# Substitutions in an antibody Fv against dTDP-4-dehydrorhamnose 3,5-epimerase

The target is dTDP-4-dehydrorhamnose 3,5-epimerase from Actinomycetes: MPFPAHGSSPTQHADARGVFFEWFTDREFTGLAGHRFDLRQANCSVSGAGVLRGLHFAQLPPGQAKYVTCVSGSVFDVVVDIRVGSPTYGRWDAVLLDARDRRSVYLAAGLAHGFVALQDDSTVMYLCSAEYDPQREHTISATDPAIGIDWPDDHPLVVSERDRDAPTLAEVRAAGLLPAWDQT

Starting Fv, with heavy and light chains each numbered sequentially: VH: QVQLVQSGGGVVQPRRSLRLSCAASGFTFSNYDMHWVRQAPGKGLEWVAVIWSGGYTTYYADSVKGRFTVSRDNSKNTLYLQMNSLRAEDTSVYYCARGAGGFFLLLLSRSYFDTWGQGTLVTVSS VL: QPVLTQPPSASGSPGQRVTISCSGSSSKVAKRGFNWYQQLPGTAPKLLIYSNNKRPSGVPDRFSGSKSGTSASLAISGLQSEDEAVYYCAAADITSEYRIVFGGGTKLTVL

Modelled complex:
Amino acid sequence: MPFPAHGSSPTQHADARGVFFEWFTDREFTGLAGHRFDLRQANCSVSGAGVLRGLHFAQLPPGQAKYVTCVSGSVFDVVVDIRVGSPTYGRWDAVLLDARDRRSVYLAAGLAHGFVALQDDSTVMYLCSAEYDPQREHTISATDPAIGIDWPDDHPLVVSERDRDAPTLAEVRAAGLLPAWDQT
Amino acid sequence: QVQLVQSGGGVVQPRRSLRLSCAASGFTFSNYDMHWVRQAPGKGLEWVAVIWSGGYTTYYADSVKGRFTVSRDNSKNTLYLQMNSLRAEDTSVYYCARGAGGFFLLLLSRSYFDTWGQGTLVTVSS
Amino acid sequence: QPVLTQPPSASGSPGQRVTISCSGSSSKVAKRGFNWYQQLPGTAPKLLIYSNNKRPSGVPDRFSGSKSGTSASLAISGLQSEDEAVYYCAAADITSEYRIVFGGGTKLTVL
């Protein structure tokens, strides 16, 4: 089974005033994911070019699924499979999210998430299936060579102290914090 | 059967314009990113442009940026290349190509062309 | 910008095995895998190998691909006269600017 992450594009309706689109609907999401999204929190970040945020995940149970879009600017959005025992453990994939095609990405619980902003004022909005819990939210080093994420190098990376100092995937695994592959 | 059928080539003078078309059939066109690739006579392949499945996001090779515009009409299953300010070095066979895997299947890891049109010759000469 | 370098020509006799190399100028192009296209004289290119070593339906198993570090190799065993073509390697360079890079092509002659 490939990553439990999915992309989508909304229908966009343009006229002389601008554009309207529905970036999330229950019907479209349920068709994509096979279940309803249990919305508990919505987040927004605004980032300058070169700002890297992540990699972040929440411990299971309950974990945290995310539905991510870029409403202004563009980002290189990364998902990493961190589920111990998964056939794709430690692998990553990415999608370019922008405010032109207006793609979205759904990440099921059990994945780590991060992104780098490709433009100033890159605005990421995402829906979460669980509220923030600082005791259950963790960071993995975005530059861990064992993961090997090929971050764009158009700009010097700007990383928070927390994200810069984050443990490697192997260290987080040794601490017993990673989800197991057949968890719900 | 997946098919890409091209039209619109010809001989034009420098600084003039030409529009190429690529008609798609046998697949859900709106699920796929689409590309243009060209080949100058006796030379290798050169990637020209991509348009994402939604029809809004485009990227171009540096050699054509600002002069060429890729577009698509998902209701007509057709891809276009508008070539303005043509130069002699734009003389090539132009191919349309389907980006493999579609948008919804781990998109950035799928950057190869599984279907090509037959090619359309554009000759720019004074 | 990354470059993919191929020998301009290769040759072999029918029944023999020939390999065609493709050297990437940086690790960035190698991360998304190498693809190979066959272009027979007077025709459009055709996908031969994708994701380093996978064959699409209809491509004979005598065509194989491999990757080592930033380099890729196409092997053709049991060489046949219809294999006379130009072979291109390709890879994606996906950063803030999406682009596809082709090698210069290798003209294979069957002796």

Every structure and binding outcome here comes from computation rather than experiment.

## Heavy G54S/Y59S/L106R

This candidate is predicted to diminish binding sharply. In the starting design, heavy Gly54 hydrogen-bonds through its backbone to target Asp101, heavy Tyr59 grazes target Leu96 and Arg100, and heavy Leu106 rests against target Asp93. The candidate cannot be placed reliably, and no single substitution can be blamed.

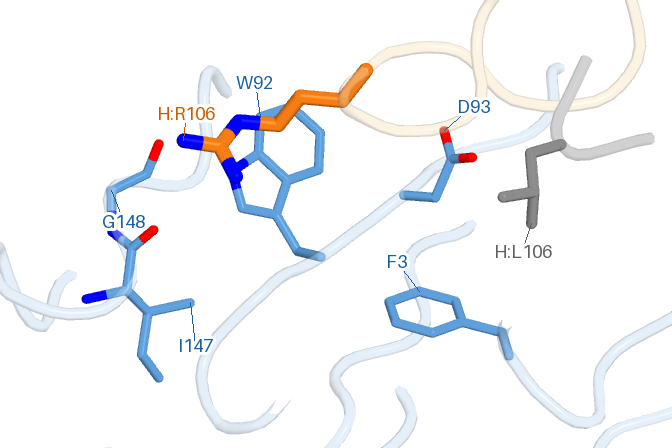
Heavy L106R overlaid on the earlier pose (old side chain gray, new orange), with target residues including Trp92 and Asp93 in blue. Each close-up shows one of several predicted models, with close polar atoms joined by dashes; the text goes by what most predictions agree on, which may be fewer bonds.

## Heavy L108R

L108R brings a large predicted loss. Leu108, in CDR-H3, lies against target Val95 and Leu96, whereas the arginine version finds no convincing pose. A charge probably suits this hydrophobic strand surface poorly.

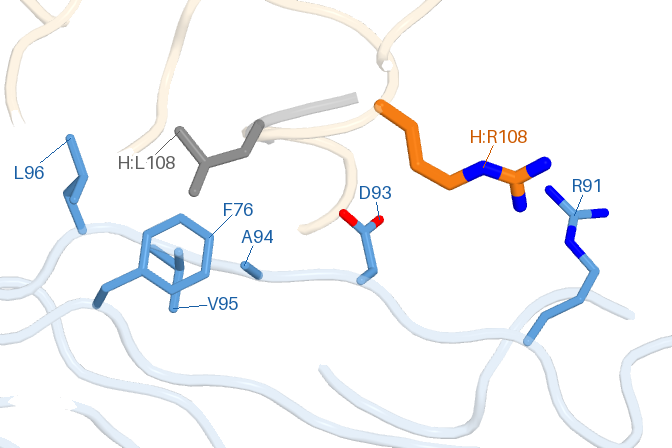
Heavy L108R overlaid on the earlier pose, near target Val95 and Leu96.

## Heavy L106V/S109K and light R32K

This combination is a much poorer predicted binder. Originally, heavy Leu106 touches target Asp93, heavy Ser109 hydrogen-bonds to it, and light Arg32 leans on target Trp92. A lysine near aspartate looks attractive, but no dependable complex emerges to show a salt bridge.

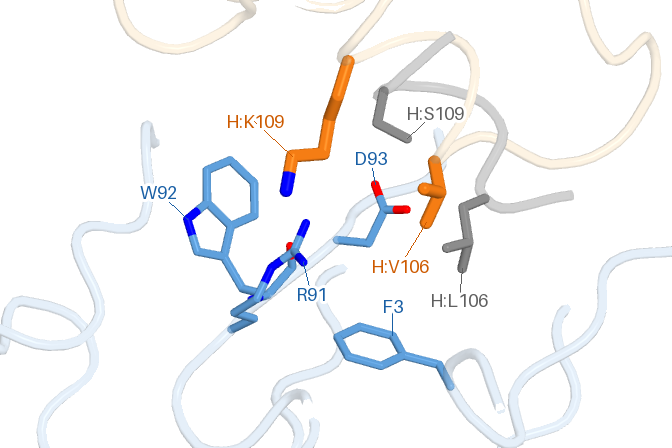
Heavy L106V/S109K overlaid on the earlier pose, near target Trp92 and Asp93.

## Heavy L108W

L108W is predicted to diminish binding greatly, leaving the starting design as the current lead. Tryptophan keeps the position hydrophobic, yet the pose becomes uncertain. Together with the arginine result, this suggests limited room beside target Val95 and Leu96.

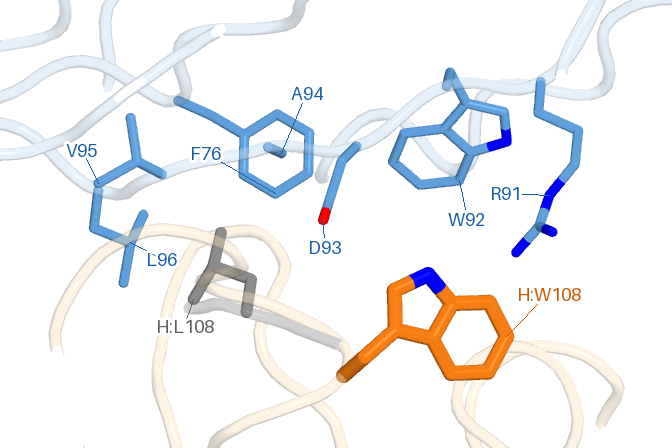
Heavy L108W overlaid on the earlier pose, near target Val95 and Leu96.

## Heavy S109Y and light K31R/E97T

These substitutions give a predicted gain, and the candidate becomes the current lead. In CDR-L1, Lys31 simply lies against target Asp150. Arg31 adds a salt bridge to it and a hydrogen bond to the backbone of target Gly148, as suits a guanidinium group with several donors.

Heavy Tyr109 gives up serine's hydrogen bond to target Asp93, and light position 97 has no steady contact either way. The pose also shifts, bringing heavy Phe104 against target His6, Val95 and Val105, so the arginine cannot take sole credit.

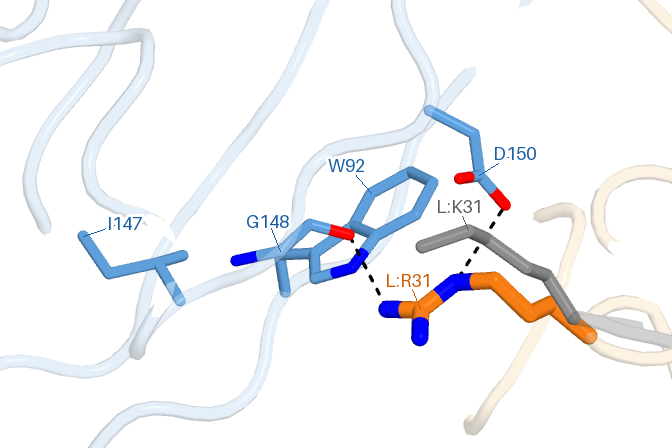
Light K31R with target Trp92, Ile147, Gly148 and Asp150.

## Heavy Y56S

The result of Y56S is a large predicted loss. Tyr56, in CDR-H2, lies across target Gln12, Arg100 and Asp101, and its backbone bonds to the latter two. Serine could offer the same backbone groups but yields no reliable pose, suggesting that the ring's packing matters.

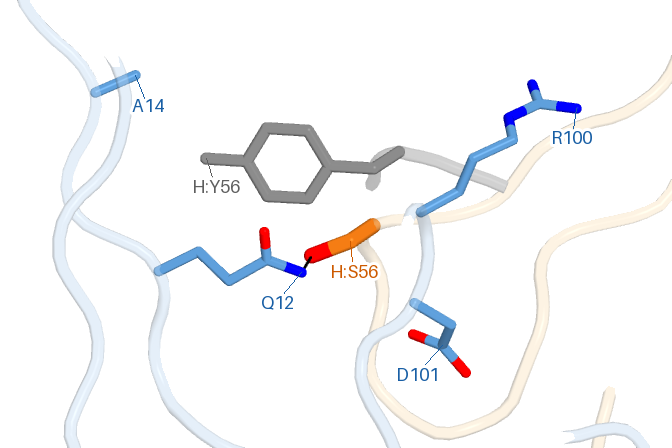
Heavy Y56S with target Gln12, Arg100 and Asp101.

## Heavy G54D/F103A and light S96D

Predicted binding falls steeply with this set. In the current lead, heavy Gly54 bonds to target Asp101, light Ser96 bonds to target Asp154, and heavy Phe103 covers target Gly7 to Ser9 and Arg103. Placing acids beside acids and removing a ring could both hurt, though the candidate has no trustworthy pose to check.

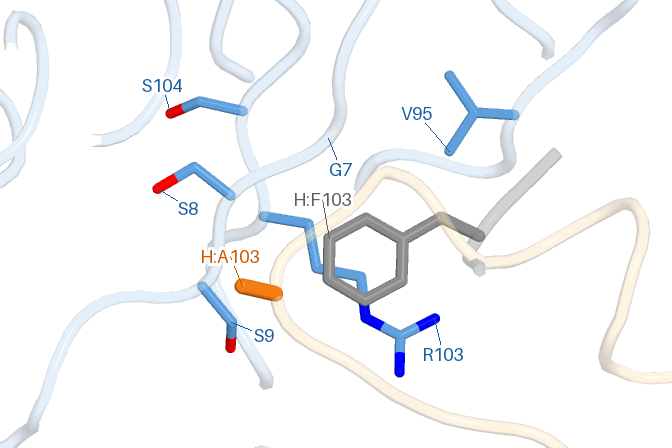
Heavy F103A overlaid on the earlier pose, near target Gly7, Ser8, Ser9 and Arg103.

## Heavy G55Y

G55Y makes a far poorer predicted binder. Gly55 only brushes target Asp101, yet replacing it leaves the complex unresolved. This stretch of CDR-H2 may need glycine's small size or backbone freedom.

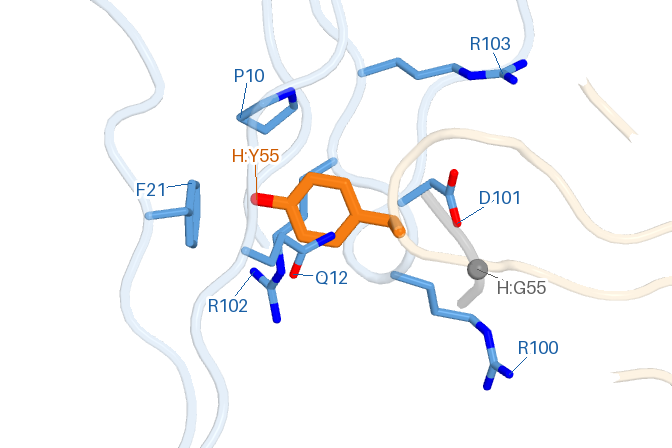
Heavy G55Y overlaid on the earlier pose, near target Arg100 to Arg103.

## Heavy G54T/F104P and light S96A

This candidate shows a large predicted loss, without a credible pose. Proline removes the heavy Phe104 ring, which spans target Ala5, His6, Asp93 to Val95, and Val105. Alanine removes the light-chain hydroxyl that bonds to target Asp154, and threonine may crowd target Asp101. Any of these could contribute.

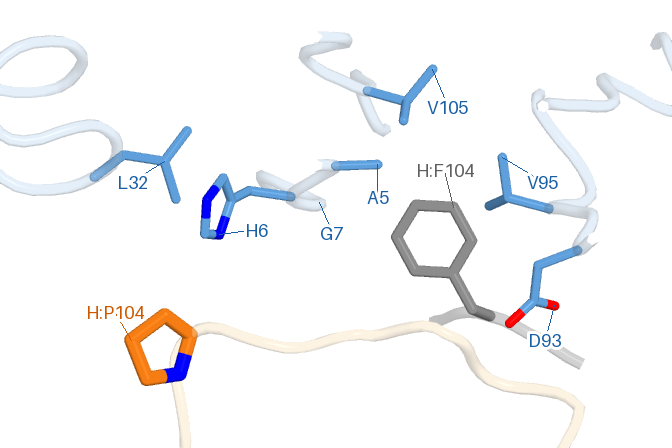
Heavy F104P overlaid on the earlier pose, near target His6, Val95 and Val105.

## Heavy L107F and light D93F/R99Y

Together these are predicted to boost binding greatly, and all are carried forward. Heavy Leu107 contacts target Phe3 and Arg91 and makes a backbone hydrogen bond to target Asp93, whereas Phe107 merely skims target Arg103 in this model. Neither CDR-L3 position holds a steady contact before or after. Heavy Phe104, Leu105 and Leu106 also lose interactions along target Trp92 to Ala94, so the contacts do not explain the gain.

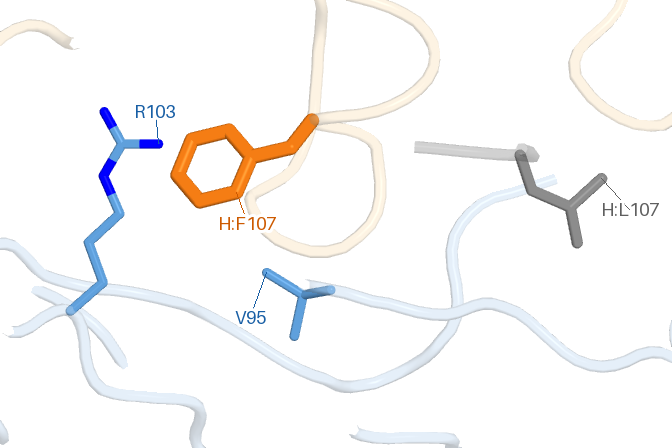
Heavy L107F near target Val95 and Arg103, with the old binder overlaid on the new pose.

## Heavy R110E

R110E yields a better predicted binder and joins the current lead. Neither residue at this CDR-H3 position steadily touches the target, but heavy Phe103 gains packing against target Val95. The charge reversal may act indirectly, through the loop's shape.

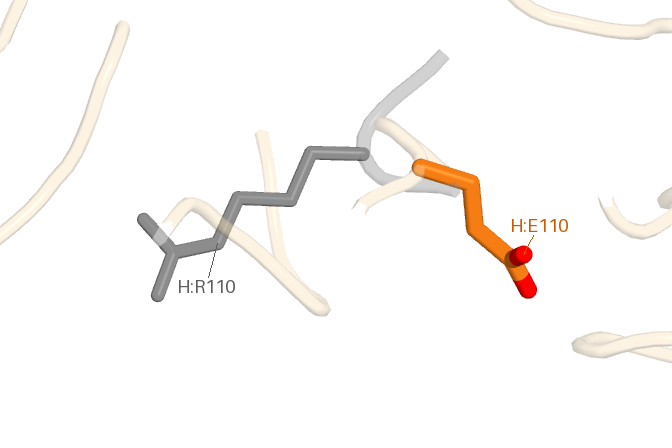
Heavy R110E, with no target residue close enough to draw.

## Light V29I

V29I leaves predicted binding essentially unchanged and is not kept. Neither side chain at this CDR-L1 position engages the target, which fits a neutral result for a conservative substitution.

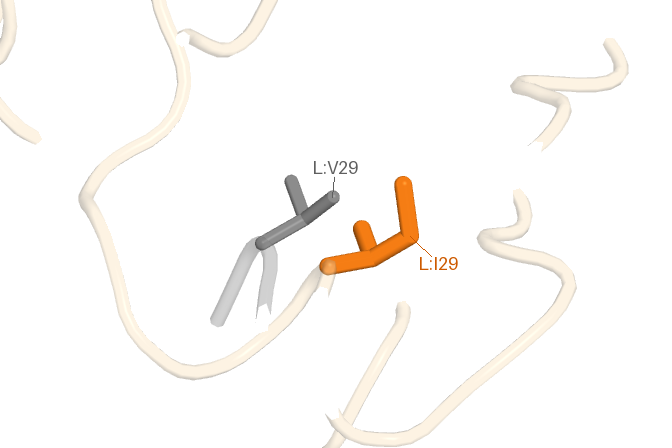
Light V29I, with no target residue close enough to draw.

## Heavy Y59A/F104D and light S27T

This set is predicted to diminish binding. Heavy Ala59 loses tyrosine's contact with target Leu96. Heavy Phe104 sits against target Gly7 and Ser8, while its aspartate replacement only grazes target His6, Gly7 and Asp93. Light position 27 stays out of contact, so the lost aromatic packing is the likelier cause.

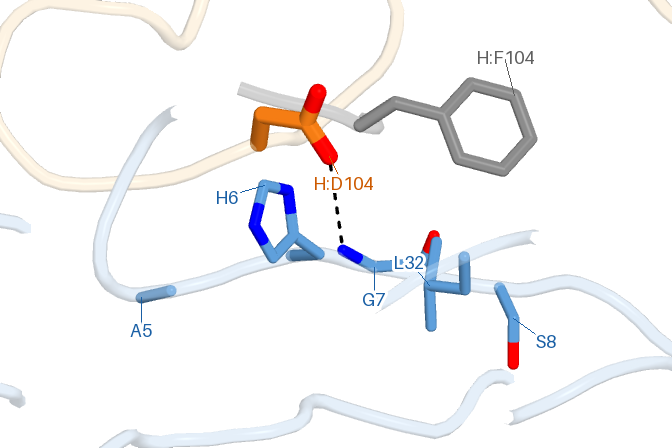
Heavy F104D with target His6, Gly7 and Ser8.

## Heavy G101S

A predicted gain follows G101S, which is retained. Like the glycine, Ser101 has no steady target contact, but neighboring heavy Gly102 gains backbone hydrogen bonds to target Ser9. Heavy Phe103 moves from target Gly7, Ser8 and Val95 onto His6. Serine, being less flexible, may favor this arrangement of CDR-H3.

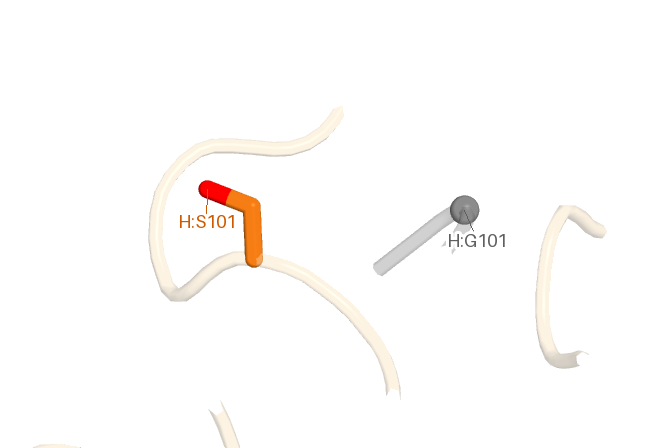
Heavy G101S, with the old binder overlaid on the new pose and no target residue close enough to draw.

## Heavy D33Y/G102D and light K28L

The candidate is a much poorer predicted binder and cannot be positioned with confidence. Tyrosine removes the CDR-H1 charge that pairs with target Arg103. Aspartate may disturb the heavy Gly102 backbone bonds to target Ser9, and leucine replaces a light-chain lysine lying against target Asp150. Their effects cannot be separated.

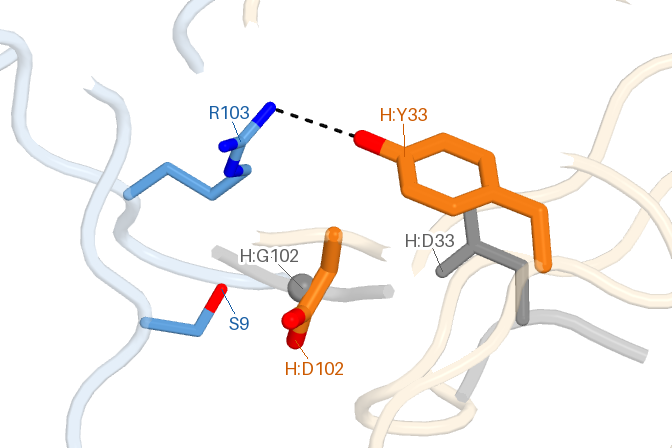
Heavy D33Y/G102D with target Ser9 and Arg103.

## Heavy Y56R/F103G/L108V

These substitutions produce a predicted loss. Heavy Arg56 preserves tyrosine's packing partners but drops the backbone bond to target Arg100. Heavy Gly103 gives up target His6 and Leu32, and heavy Val108 no longer reaches target Phe3. Heavy Gly102 and Leu105 also release target Ser9 and Phe3, respectively, suggesting a wider loosening of CDR-H3.

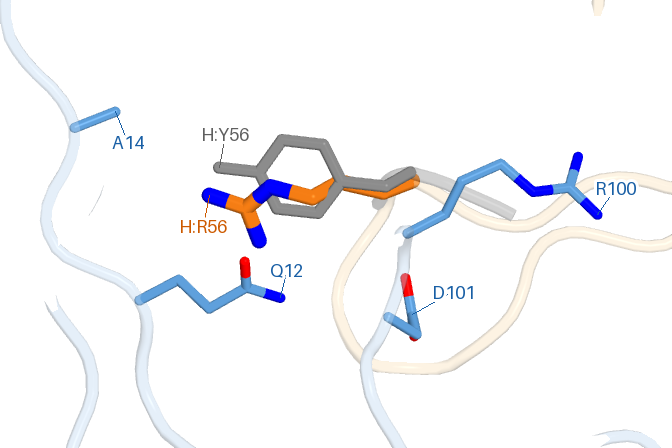
Heavy Y56R with target Gln12, Arg100 and Asp101.

## Heavy L106I/F107L and light Y98M

This combination is a poorer predicted binder. In the current lead, heavy Phe107 now nestles among target Pro4, Val79, Asp81 and Arg91 to Asp93. Leucine reaches only target Phe3 and Asp93, and loses the backbone bond to Asp93.

Heavy Ile106 keeps its backbone bond to target Ala5 but trades target Val79 and Val95 for Val105. Heavy Tyr109 loses its hold on target Trp92 and Asp93, while light position 98 grazes target Leu96 either way. Thinner CDR-H3 packing plausibly explains the loss.

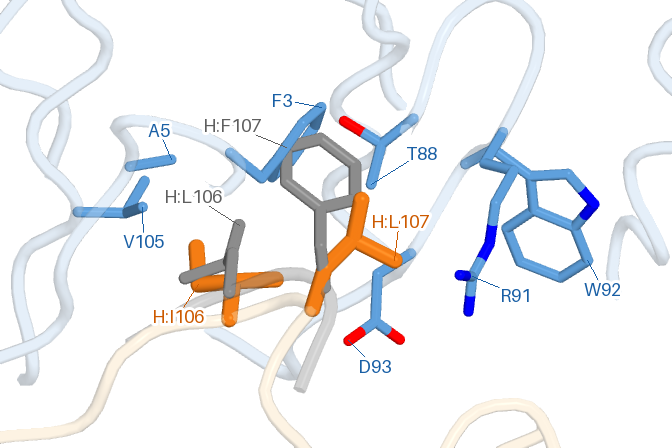
Heavy L106I/F107L with target Phe3, Ala5, Arg91, Trp92 and Asp93.

## What this target wants from a binder

The best design overall carries heavy G101S/L107F/S109Y/R110E and light K31R/D93F/E97T/R99Y, and is a far better predicted binder than the start.

Final sequence: VH: QVQLVQSGGGVVQPRRSLRLSCAASGFTFSNYDMHWVRQAPGKGLEWVAVIWSGGYTTYYADSVKGRFTVSRDNSKNTLYLQMNSLRAEDTSVYYCARGASGFFLLFLYESYFDTWGQGTLVTVSS VL: QPVLTQPPSASGSPGQRVTISCSGSSSKVARRGFNWYQQLPGTAPKLLIYSNNKRPSGVPDRFSGSKSGTSASLAISGLQSEDEAVYYCAAAFITSTYYIVFGGGTKLTVL

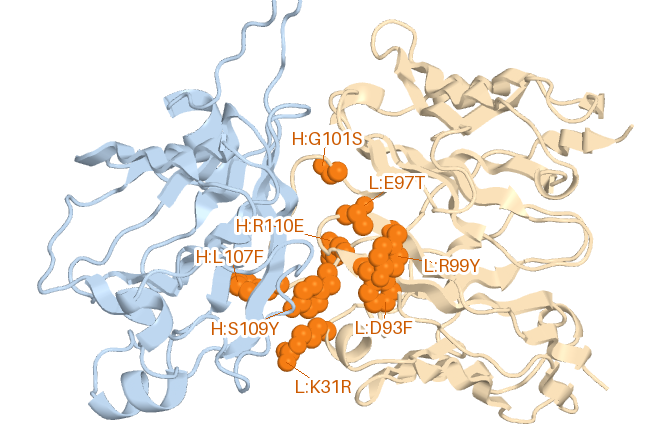
The whole final complex, with the target pale blue, the binder pale orange and the substituted side chains as orange spheres.

Around target Asp98 to Arg103, the predictions favor keeping the original heavy-chain residues: acidic Asp33 for the salt bridge, aromatic Trp52 and Tyr56 for packing, and small Gly54, Gly55 and Thr57 for hydrogen bonds.

In CDR-H3, they favor aromatic and leucine side chains from Phe103 to Tyr109. These cover the target's N-terminal segment and its Arg91 to Val95 strand, while the loop's backbone pairs with target Ala5, Gly7 and Ser9. Heavy Ser101 and Glu110 each help without steady contact. On the light chain, the favored design offers hydrogen-bond donors: Arg31 to the backbone of target Ile147 and Gly148, and Ser96 to target Asp154.

The predictions disfavor tyrosine at heavy 55, serine at heavy 56 and, at least in the starting pose, arginine or tryptophan at heavy 108. They also argue against replacing heavy Gly54 or stripping the rings from heavy 103, 104 and 107, though that evidence comes only from combined substitutions.